# An antibody Fv against phosphoribosylglycinamide formyltransferase

The target was a Microbacteriaceae protein annotated as phosphoribosylglycinamide formyltransferase, possibly a single domain of it. The site was a patch of loops and strands with aromatic side chains set among charged ones.

Target sequence: MDPWHPLVERVRAVCLELPEAVEVEAWGRPTFRAAKPIFVHVSASMERPLSIVLKTDPVEHLALVQDDRFFGPPYYDRDHWVGVDLDRPETDWALIAELIETSYRQVANRRQLTALDAMRPEHAGP

Starting Fv: VH: EVQLVESGGGLVQPGGSLRLSCAASGFDFDDSSIHWVRQAPGKGLEWVAYIVPSSSRTYYADSVKGRFTISADTSKNTAYLQMNSLRAEDTAVYYCARFEFDIDEEDVFKFYWGQGTLVTVSS VL: DIQMTQSPSSLSASVGDRVTITCRASQSFEIKVAWYQQKPGKAPKLLIYSDDKLESGVPSRFSGSRSGTDFTLTISSLQPEDFATYYCQQISLYPNFTFGQGTKVEIK

In silico complex, binder last:
């Protein structure tokens, strides 16, 4: 996958907006990390060359994997990871951004989560 | 220590069946994928199948698809390869292998191998 | 499937020789290459993983490298115990892993 493909650039913009998110190359492709743990892996499935892998909310995971926009990535499904094919005309980028943030929240430390909540006053709970 | 012990190999006639076992220890069986790799006499290594025990997700090489079934019993830390409709070209040493995987660490992607078990398909 | 084309299929060498074995992948990104040594009747022994990382207990005369789609195992000074067959293996996040055809290193 071309790391400068327009779809990858859209993912990069969303990922790098998150507190202390960094881009680190692994396997010859972009990964986005909350410092050390990955929250988005740009993964070219041979069947779906323009896809990402992200960690879902455990409660929502079962419903998401039943939707044909999502697929089970090899080796990842033990931790509620799913693949999302981005090269579709029906791609809902508002949903993709929400899923990326959800993935970030599952791996980020407390300080990063506090910073994210400050950026999202409407989503900051009690 | 990671250990993988294959068993169940032997002599079988074409069209017959065998079930191979791979008893595993020294690692979290649910956090790995378990693979079968075979080597025909005097030939190279050929990947056959793997399973992710935590999800029961399976994958097969085209050469065995429809004839072989991989499975796992997490309560026994054991993977199995059910081989049906065996052919002469299935004659090989079958190795069980564990794939160590960590998404966060690029350098934690490697195989640990068992000793192998011989399957001979001969009329 | 990612194909691995290994060369040469065999070579003859003397103790002390520098030996180079290559594998060419059908693509270079999204894979890692491992190198194995195998002696008759034994399981493959891991030498190099992640292209160029030396496995614990393996002598430093073994090294790996990559350039684009070309992956190389080098033995800097061949020793008597190094006469064996060598295999490359591609490791990817895709379902299939594939091996090169093997290189038999024989005594000249």
């Amino acid at each position: 996958m071309d790391p400068w493909h327009p779809l990858v650039e859209r993912v990069r913009a969303v990922c790098l907006e998150l507190p202390e998110a960094v881009e680190v190359e692994a396997w010859g492709r972009p990964t986005f990390r909350a410092a050390k743990p990955i929250f988005v892996h740009v993964s070219a499935s041979m069947e779906r060359p323009l896809s990402i892998v992200l960690k879902t909310d455990p409660v929502e995971h079962l419903a998401l994997v039943q939707d044909d926009r999502f697929f089970g990535p090899p080796y990842y499904d033990r931790d509620h990871w799913v693949g999302v094919d981005l090269d579709r005309p029906e791609t809902d980028w508002a949903l993709i951004a929400e899923l990326i943030e959800t993935s970030y929240r599952q791996v980020a430390n407390r300080r990063q989560l506090t910073a994210l909540d400050a950026m999202r006053p409407e989503h900051a709970g009690p | 220590e990671v250990q993988l012990v294959e068993s169940g190999g032997g002599l079988v006639q074409p069209g017959g069946s065998l079930r191979l076992s791979c008893a595993a220890s020294g690692f979290d069986f649910d956090d790995s994928s378990i693979h079968w790799v075979r080597q025909a006499p005097g030939k190279g290594l050929e990947w056959v199948a793997y399973i992710v025990p935590s999800s029961s997700r399976t994958y097969y090489a085209d050469s065995v698809k429809g004839r072989f079934t991989i499975s796992a019993d997490t309560s026994k830390n054991t993977a199995y390869l059910q081989m049906n409709s065996l052919r002469a070209e299935d004659t090989a040493v079958y190795y069980c292998a564990r794939f160590e995987f960590d998404i966060d660490e690029e350098d934690v992607f490697k195989f640990y191998w068992g000793q192998g078990t011989l399957v001979t398909v001969s009329s | 499937d990612i194909q691995m084309t290994q060369s040469p299929s065999s070579l003859s060498a003397s103790v002390g020789d520098r030996v180079t074995i290559t594998c060419r992948a059908s693509q270079s990104f999204e894979i890692k290459v491992a190198w194995y040594q195998q002696k008759p009747g034994k399981a493959p022994k891991l030498l190099i993983y992640s292209d160029d990382k030396l496995e614990s207990g393996v002598p430093s005369r073994f090294s790996g490298s990559r350039s684009g789609t070309d992956f190389t195992l080098t033995i800097s000074s061949l020793q008597p115990e190094d006469f064996a067959t060598y295999y490359c293996q591609q490791i990817s996040l895709y379902p299939n892993f594939t091996f090169g055809q093997g290189t038999k290193v024989e005594i000249k």

All structures and binding outcomes here were computed, and none was measured. Binder residues carry H: or L: for the heavy or light chain, target residues have no prefix, and numbering is sequential along each chain rather than by an antibody scheme.

In the starting model, CDR-H3 reached across W27, Y75 and Y76 to the stretch from R33 to I38. CDR-H2 met D77, CDR-H1 met R78, and the light chain lay against W27, M46, P74 and Y75. Each candidate was made from the best design so far, called the working design, and compared with it.

## The CDR3 loops and the surface around W27

Following L:L93→W, the binder was predicted to hold the target about as tightly as the starting design. The CDR-L3 leucine had rested on W27, whereas the tryptophan reached H41, Y75 and Y76. H:D28 gained a salt bridge to R78, but packing was lost elsewhere, including H:Y50 against Y75 and L:P95 against P74. The gains and losses seemed to cancel, and leucine stayed.

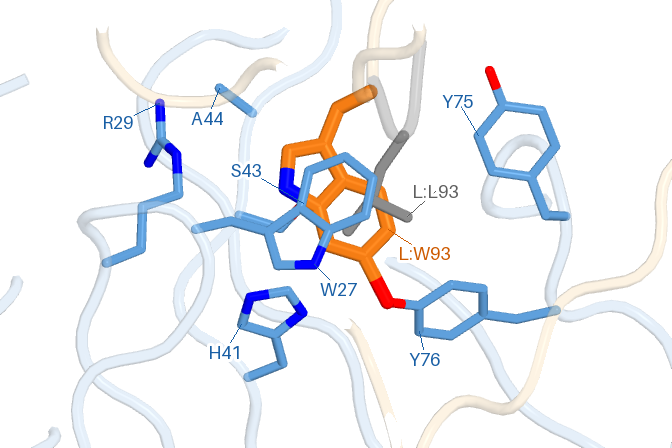
L:L93→W near W27, H41, Y75 and Y76, with the old side chain gray, the new one orange and target residues blue. Only one of the repeated predictions is pictured each time, with dashes for its possible hydrogen bonds; the text goes by what most predictions agree on, which may be fewer bonds.

Judged against the working design, H:D104→Y conferred weaker predicted binding. This CDR-H3 aspartate had lain against P37, hydrogen-bonding to the backbone of I38 and, through its own backbone, to R33. The variant could not be placed reliably, so I could only infer that a bulky phenol was a poor substitute for a small carboxylate tucked against the target's main chain.

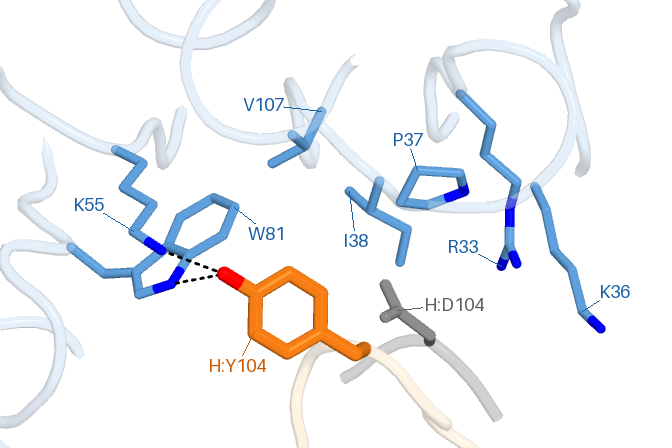
H:D104→Y with target residues R33, K36, P37 and I38.

The L:K32→E candidate was predicted to bind far less tightly than the working design. The CDR-L1 lysine had leaned on W27, and the glutamate version gave no trustworthy pose. An indole face generally suits lysine's long chain and positive charge better than a carboxylate, which may explain the loss.

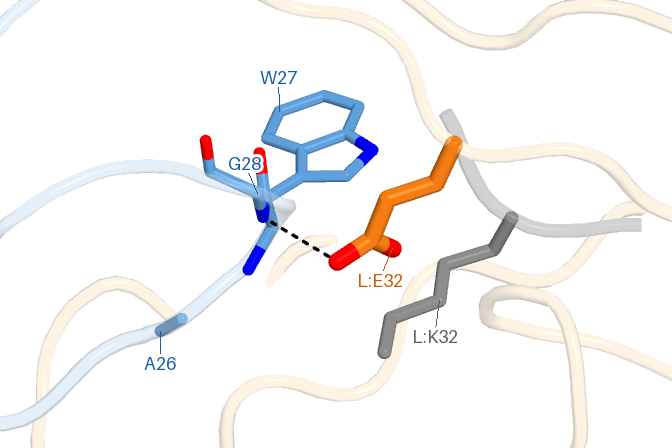
L:K32→E beside target residues A26, W27 and G28.

## The rim around P74 and Y75

H:S33→I probably left the binder holding about as tightly, by the prediction. In CDR-H1, the serine had only grazed Y75, and isoleucine made a proper contact with the ring. However, H:Y50 came off Y75 and H:F101 off Y76, so the added bulk apparently just redistributed the packing. Serine was retained.

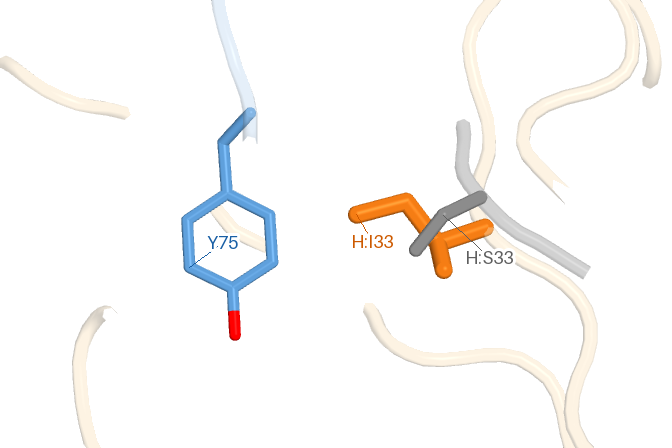
H:S33→I next to target residue Y75.

L:S92→E rendered the binder neither clearly stronger nor weaker in the calculation. This CDR-L3 serine had skimmed W27 and Y75, and glutamate did the same while also brushing M46. H:Y50 lost its contact with Y75. The new charge found no evident partner, and the change was not kept.

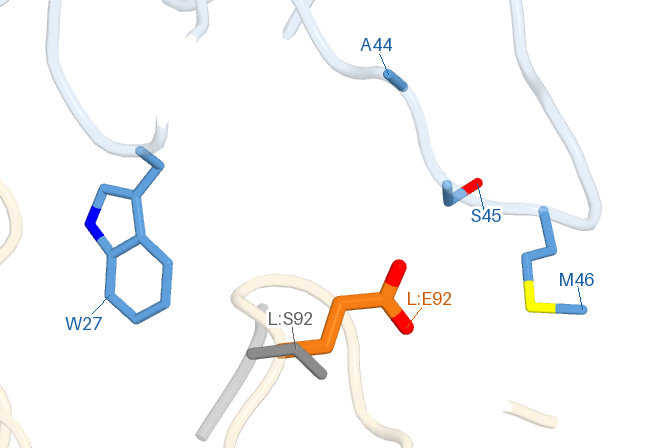
L:S92→E with target residues W27, A44, S45 and M46.

After H:Y59→F, expected binding was about level with the working design, which stayed as it was. Either ring at this CDR-H2 position made only glancing contact with P74, and nearby H:R57 lost its packing against D77. The hydroxyl seemed to contribute little in this setting.

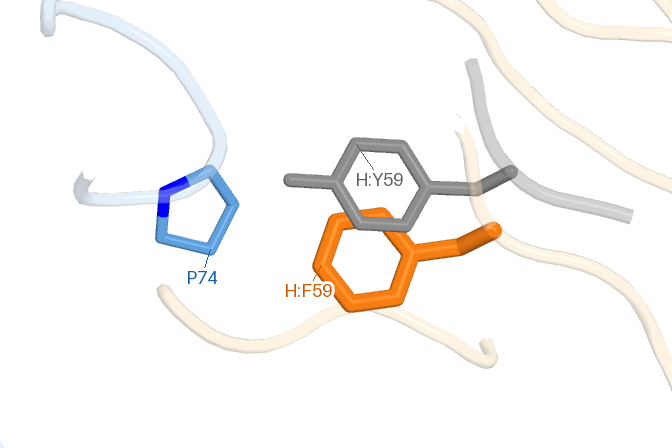
H:Y59→F beside target residue P74.

## The loop from Y75 to R78

Compared with the working design, H:F101→L gave greatly diminished predicted binding. The CDR-H3 phenylalanine had nestled against both Y75 and Y76. With leucine there was no dependable model of the complex, but a plausible reading was that hydrophobicity alone did not suffice: spanning the tyrosines seemed to need a broad, flat ring.

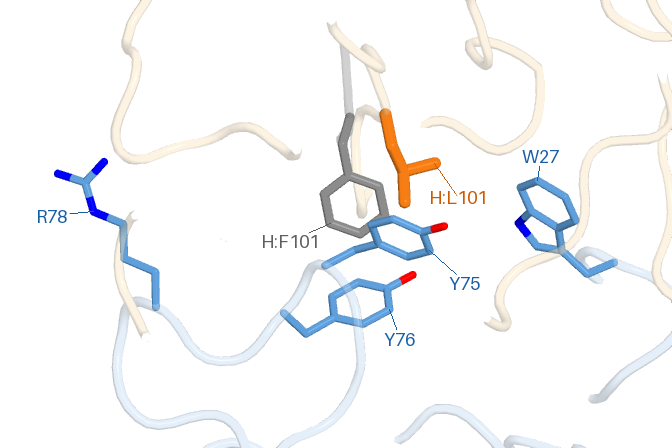
H:F101→L among target residues W27, Y75, Y76 and R78.

The L:F97→H candidate was computed to bind more tightly, and it became the working design. Phenylalanine in CDR-L3 had offered Y75 only a surface, while histidine kept that contact and added a hydrogen bond. H:H35 also bonded to Y75, H:Y50 to its backbone, and the backbone of H:D31 to R78, although H:F101 slipped off Y76. A tyrosine enclosed in an interface needs partners for its hydroxyl, and a polar ring likely served it better.

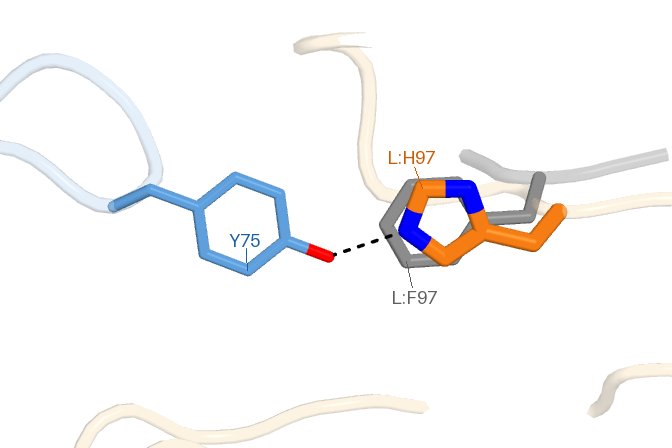
L:F97→H next to target residue Y75.

H:V52→N probably tightened binding further, according to the model, and was carried forward with L:H97. The CDR-H2 valine had pressed a nonpolar side chain against D77, whereas asparagine hydrogen-bonded to that residue's backbone. H:Y59 also gained a hydrogen bond to E47, and L:L93 a contact with Y76. An amide was presumably a better neighbor for this polar stretch of loop.

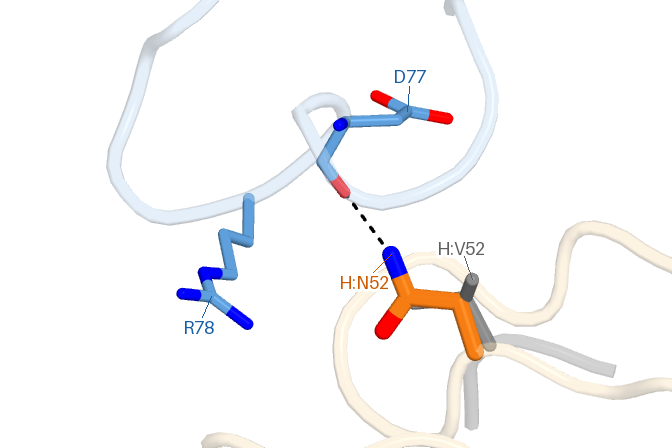
H:V52→N with target residues D77 and R78.

## CDR-L3 and CDR-H2 near M46, E47 and P74

L:P95→T rendered the binder less potent in the prediction. Proline had sat against P74, but threonine met M46 in a shifted pose. CDR-L1 picked up contacts with S45, M46 and W27, while the hydrogen bonds from H:H35 to Y75 and H:Y59 to E47 disappeared, as did a salt bridge from L:E30 to R29. Proline's rigidity may have kept CDR-L3 in a shape that supported those polar contacts.

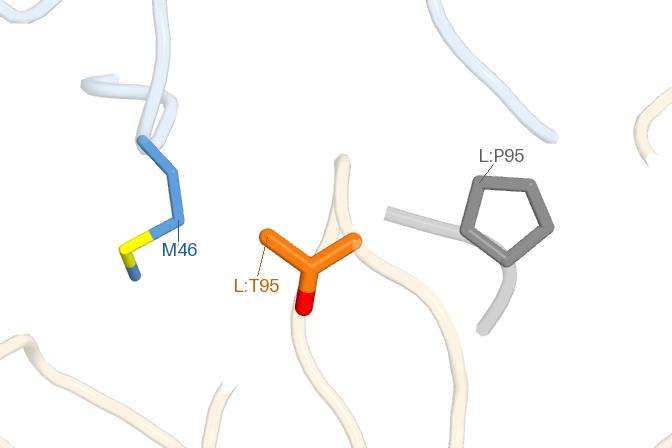
L:P95→T near target residue M46, with the old binder laid onto the new pose.

Following H:Y59→W, the binder was expected to hold about as tightly as the working design, and tyrosine stayed. Tryptophan preserved the contact with P74 but gave up both the packing and the hydrogen bond with E47. Together with the earlier phenylalanine, this suggested a position tolerant of different aromatic rings, where the bond to E47 was dispensable.

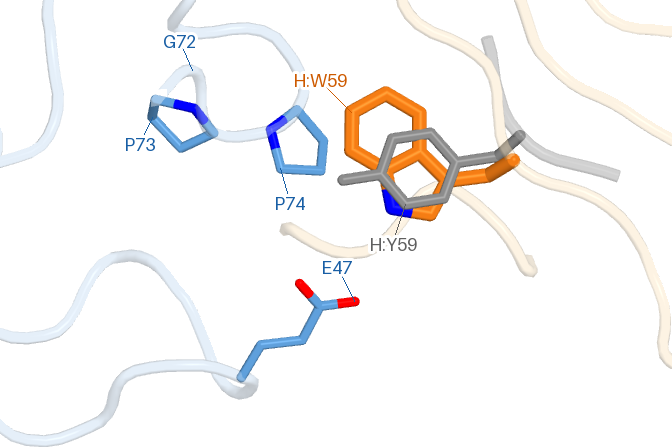
H:Y59→W with target residues E47, G72, P73 and P74.

Set against the working design, L:L93→A brought a large drop in predicted binding. By now the leucine fitted among W27, A44 and Y76, whereas alanine scarcely reached P74 and Y75. The heavy chain suffered too: H:D104 left P37, and H:E106 and H:Y59 lost their hydrogen bonds to the W27 backbone and to E47, respectively. Since tryptophan had been tolerated earlier, the position seemed to need hydrophobic bulk more than one exact shape.

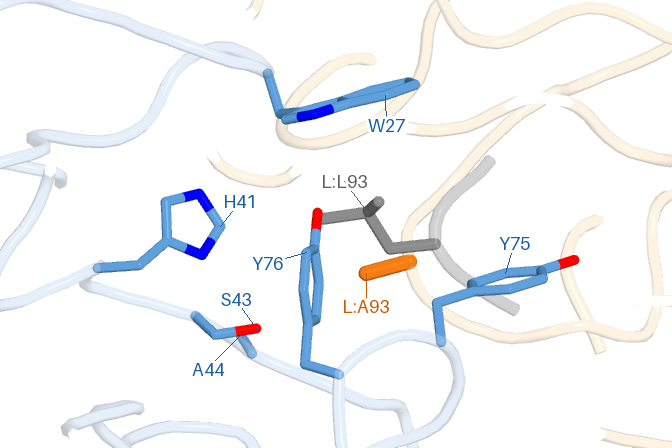
L:L93→A among target residues W27, A44, Y75 and Y76.

The L:P95→G candidate was modelled as binding far more weakly than the working design. Glycine lost the contact with P74 and only brushed Y75. H:H35 and H:Y50 lost their hydrogen bonds to Y75, H:N52 switched from the backbone of D77 to its side chain, and H:D31 came near the like-charged D79. A new contact between L:E30 and W27 evidently did not compensate. As with threonine, removing proline may have loosened the loop, and glycine had no side chain to offer in return.

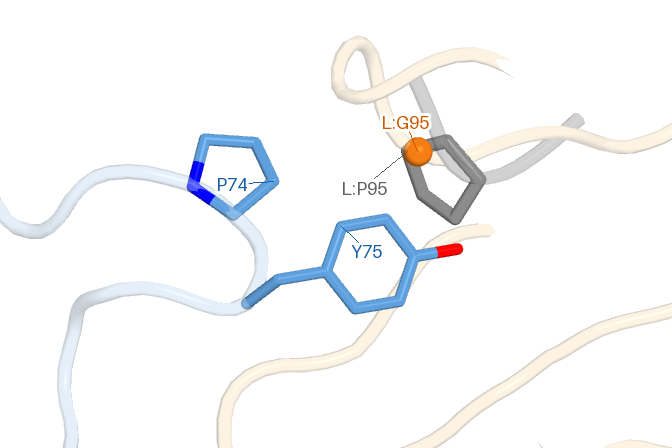
L:P95→G beside target residues P74 and Y75.

## The heavy chain at D77 and W27

H:S55→R probably left the binder holding less tightly, by the calculation. The CDR-H2 serine had hydrogen-bonded to D77, and arginine, despite its complementary charge, found no stable partner. H:S54 and H:N52 bonded to the D77 side chain instead and L:F29 met R29, but H:N52 let go of the D77 backbone and L:L93 of Y76. Arginine was perhaps too long for the spot, particularly with H:R57 already paired with that aspartate.

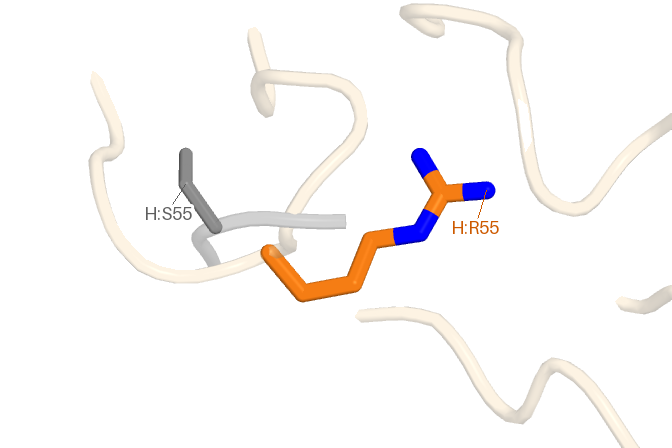
H:S55→R, with the old binder laid onto the new pose and no target residue close enough to be drawn.

H:F109→V rendered the binder more potent in the prediction, and the change was kept. Both side chains at this CDR-H3 position lay against W27. The only new contact was elsewhere, as H:N52 now bonded to the side chain of D77 as well as its backbone. The smaller residue may have eased crowding, but the contacts did not really explain the gain.

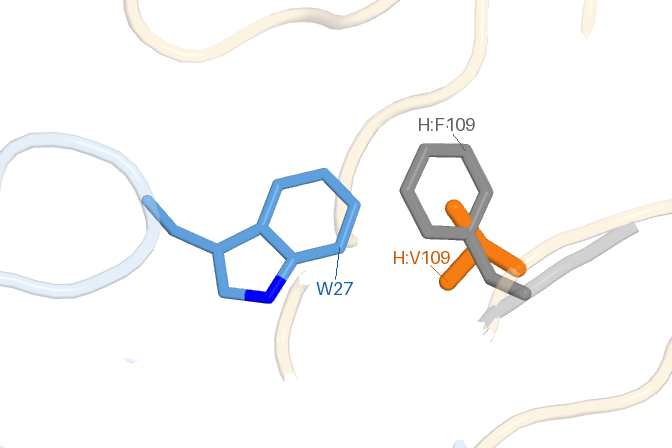
H:F109→V next to target residue W27.

## The interface as a whole

The best design combined L:F97→H / H:V52→N / H:F109→V, and its predicted binding ranked far above that of the starting Fv.

Final Fv: VH: EVQLVESGGGLVQPGGSLRLSCAASGFDFDDSSIHWVRQAPGKGLEWVAYINPSSSRTYYADSVKGRFTISADTSKNTAYLQMNSLRAEDTAVYYCARFEFDIDEEDVVKFYWGQGTLVTVSS VL: DIQMTQSPSSLSASVGDRVTITCRASQSFEIKVAWYQQKPGKAPKLLIYSDDKLESGVPSRFSGSRSGTDFTLTISSLQPEDFATYYCQQISLYPNHTFGQGTKVEIK

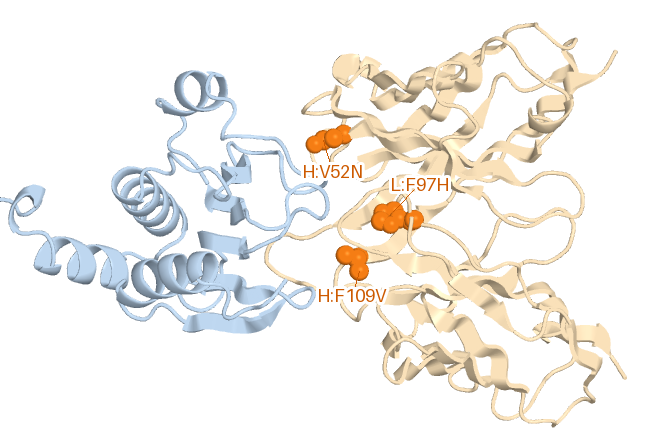
The whole final complex, with the target pale blue, the binder pale orange and the side chains that differ from the start as orange spheres.

The predictions favored a binder that surrounded Y75 with both rings and polar partners. H:Y50, H:F99 and H:F101 supplied the packing, and L:H97 and H:H35 the hydrogen bonds. At D77 they favored short polar side chains, H:N52 and H:S55, beside the salt bridge from H:R57. Around W27 they favored lysine at L:32, a substantial hydrophobic residue at L:93, and valine over phenylalanine at H:109. Aspartate at H:104 suited the backbone at I38, and proline at L:95 suited the contact with P74.

The changes most worth avoiding, on these predictions, were reversing the charge at L:32, replacing the ring at H:101 with leucine, and stripping L:93 to alanine or L:95 to glycine. Threonine at L:95 and large side chains at H:55 or H:104 also cost predicted binding, while the alternatives tried at H:33, H:59 and L:92 made little difference.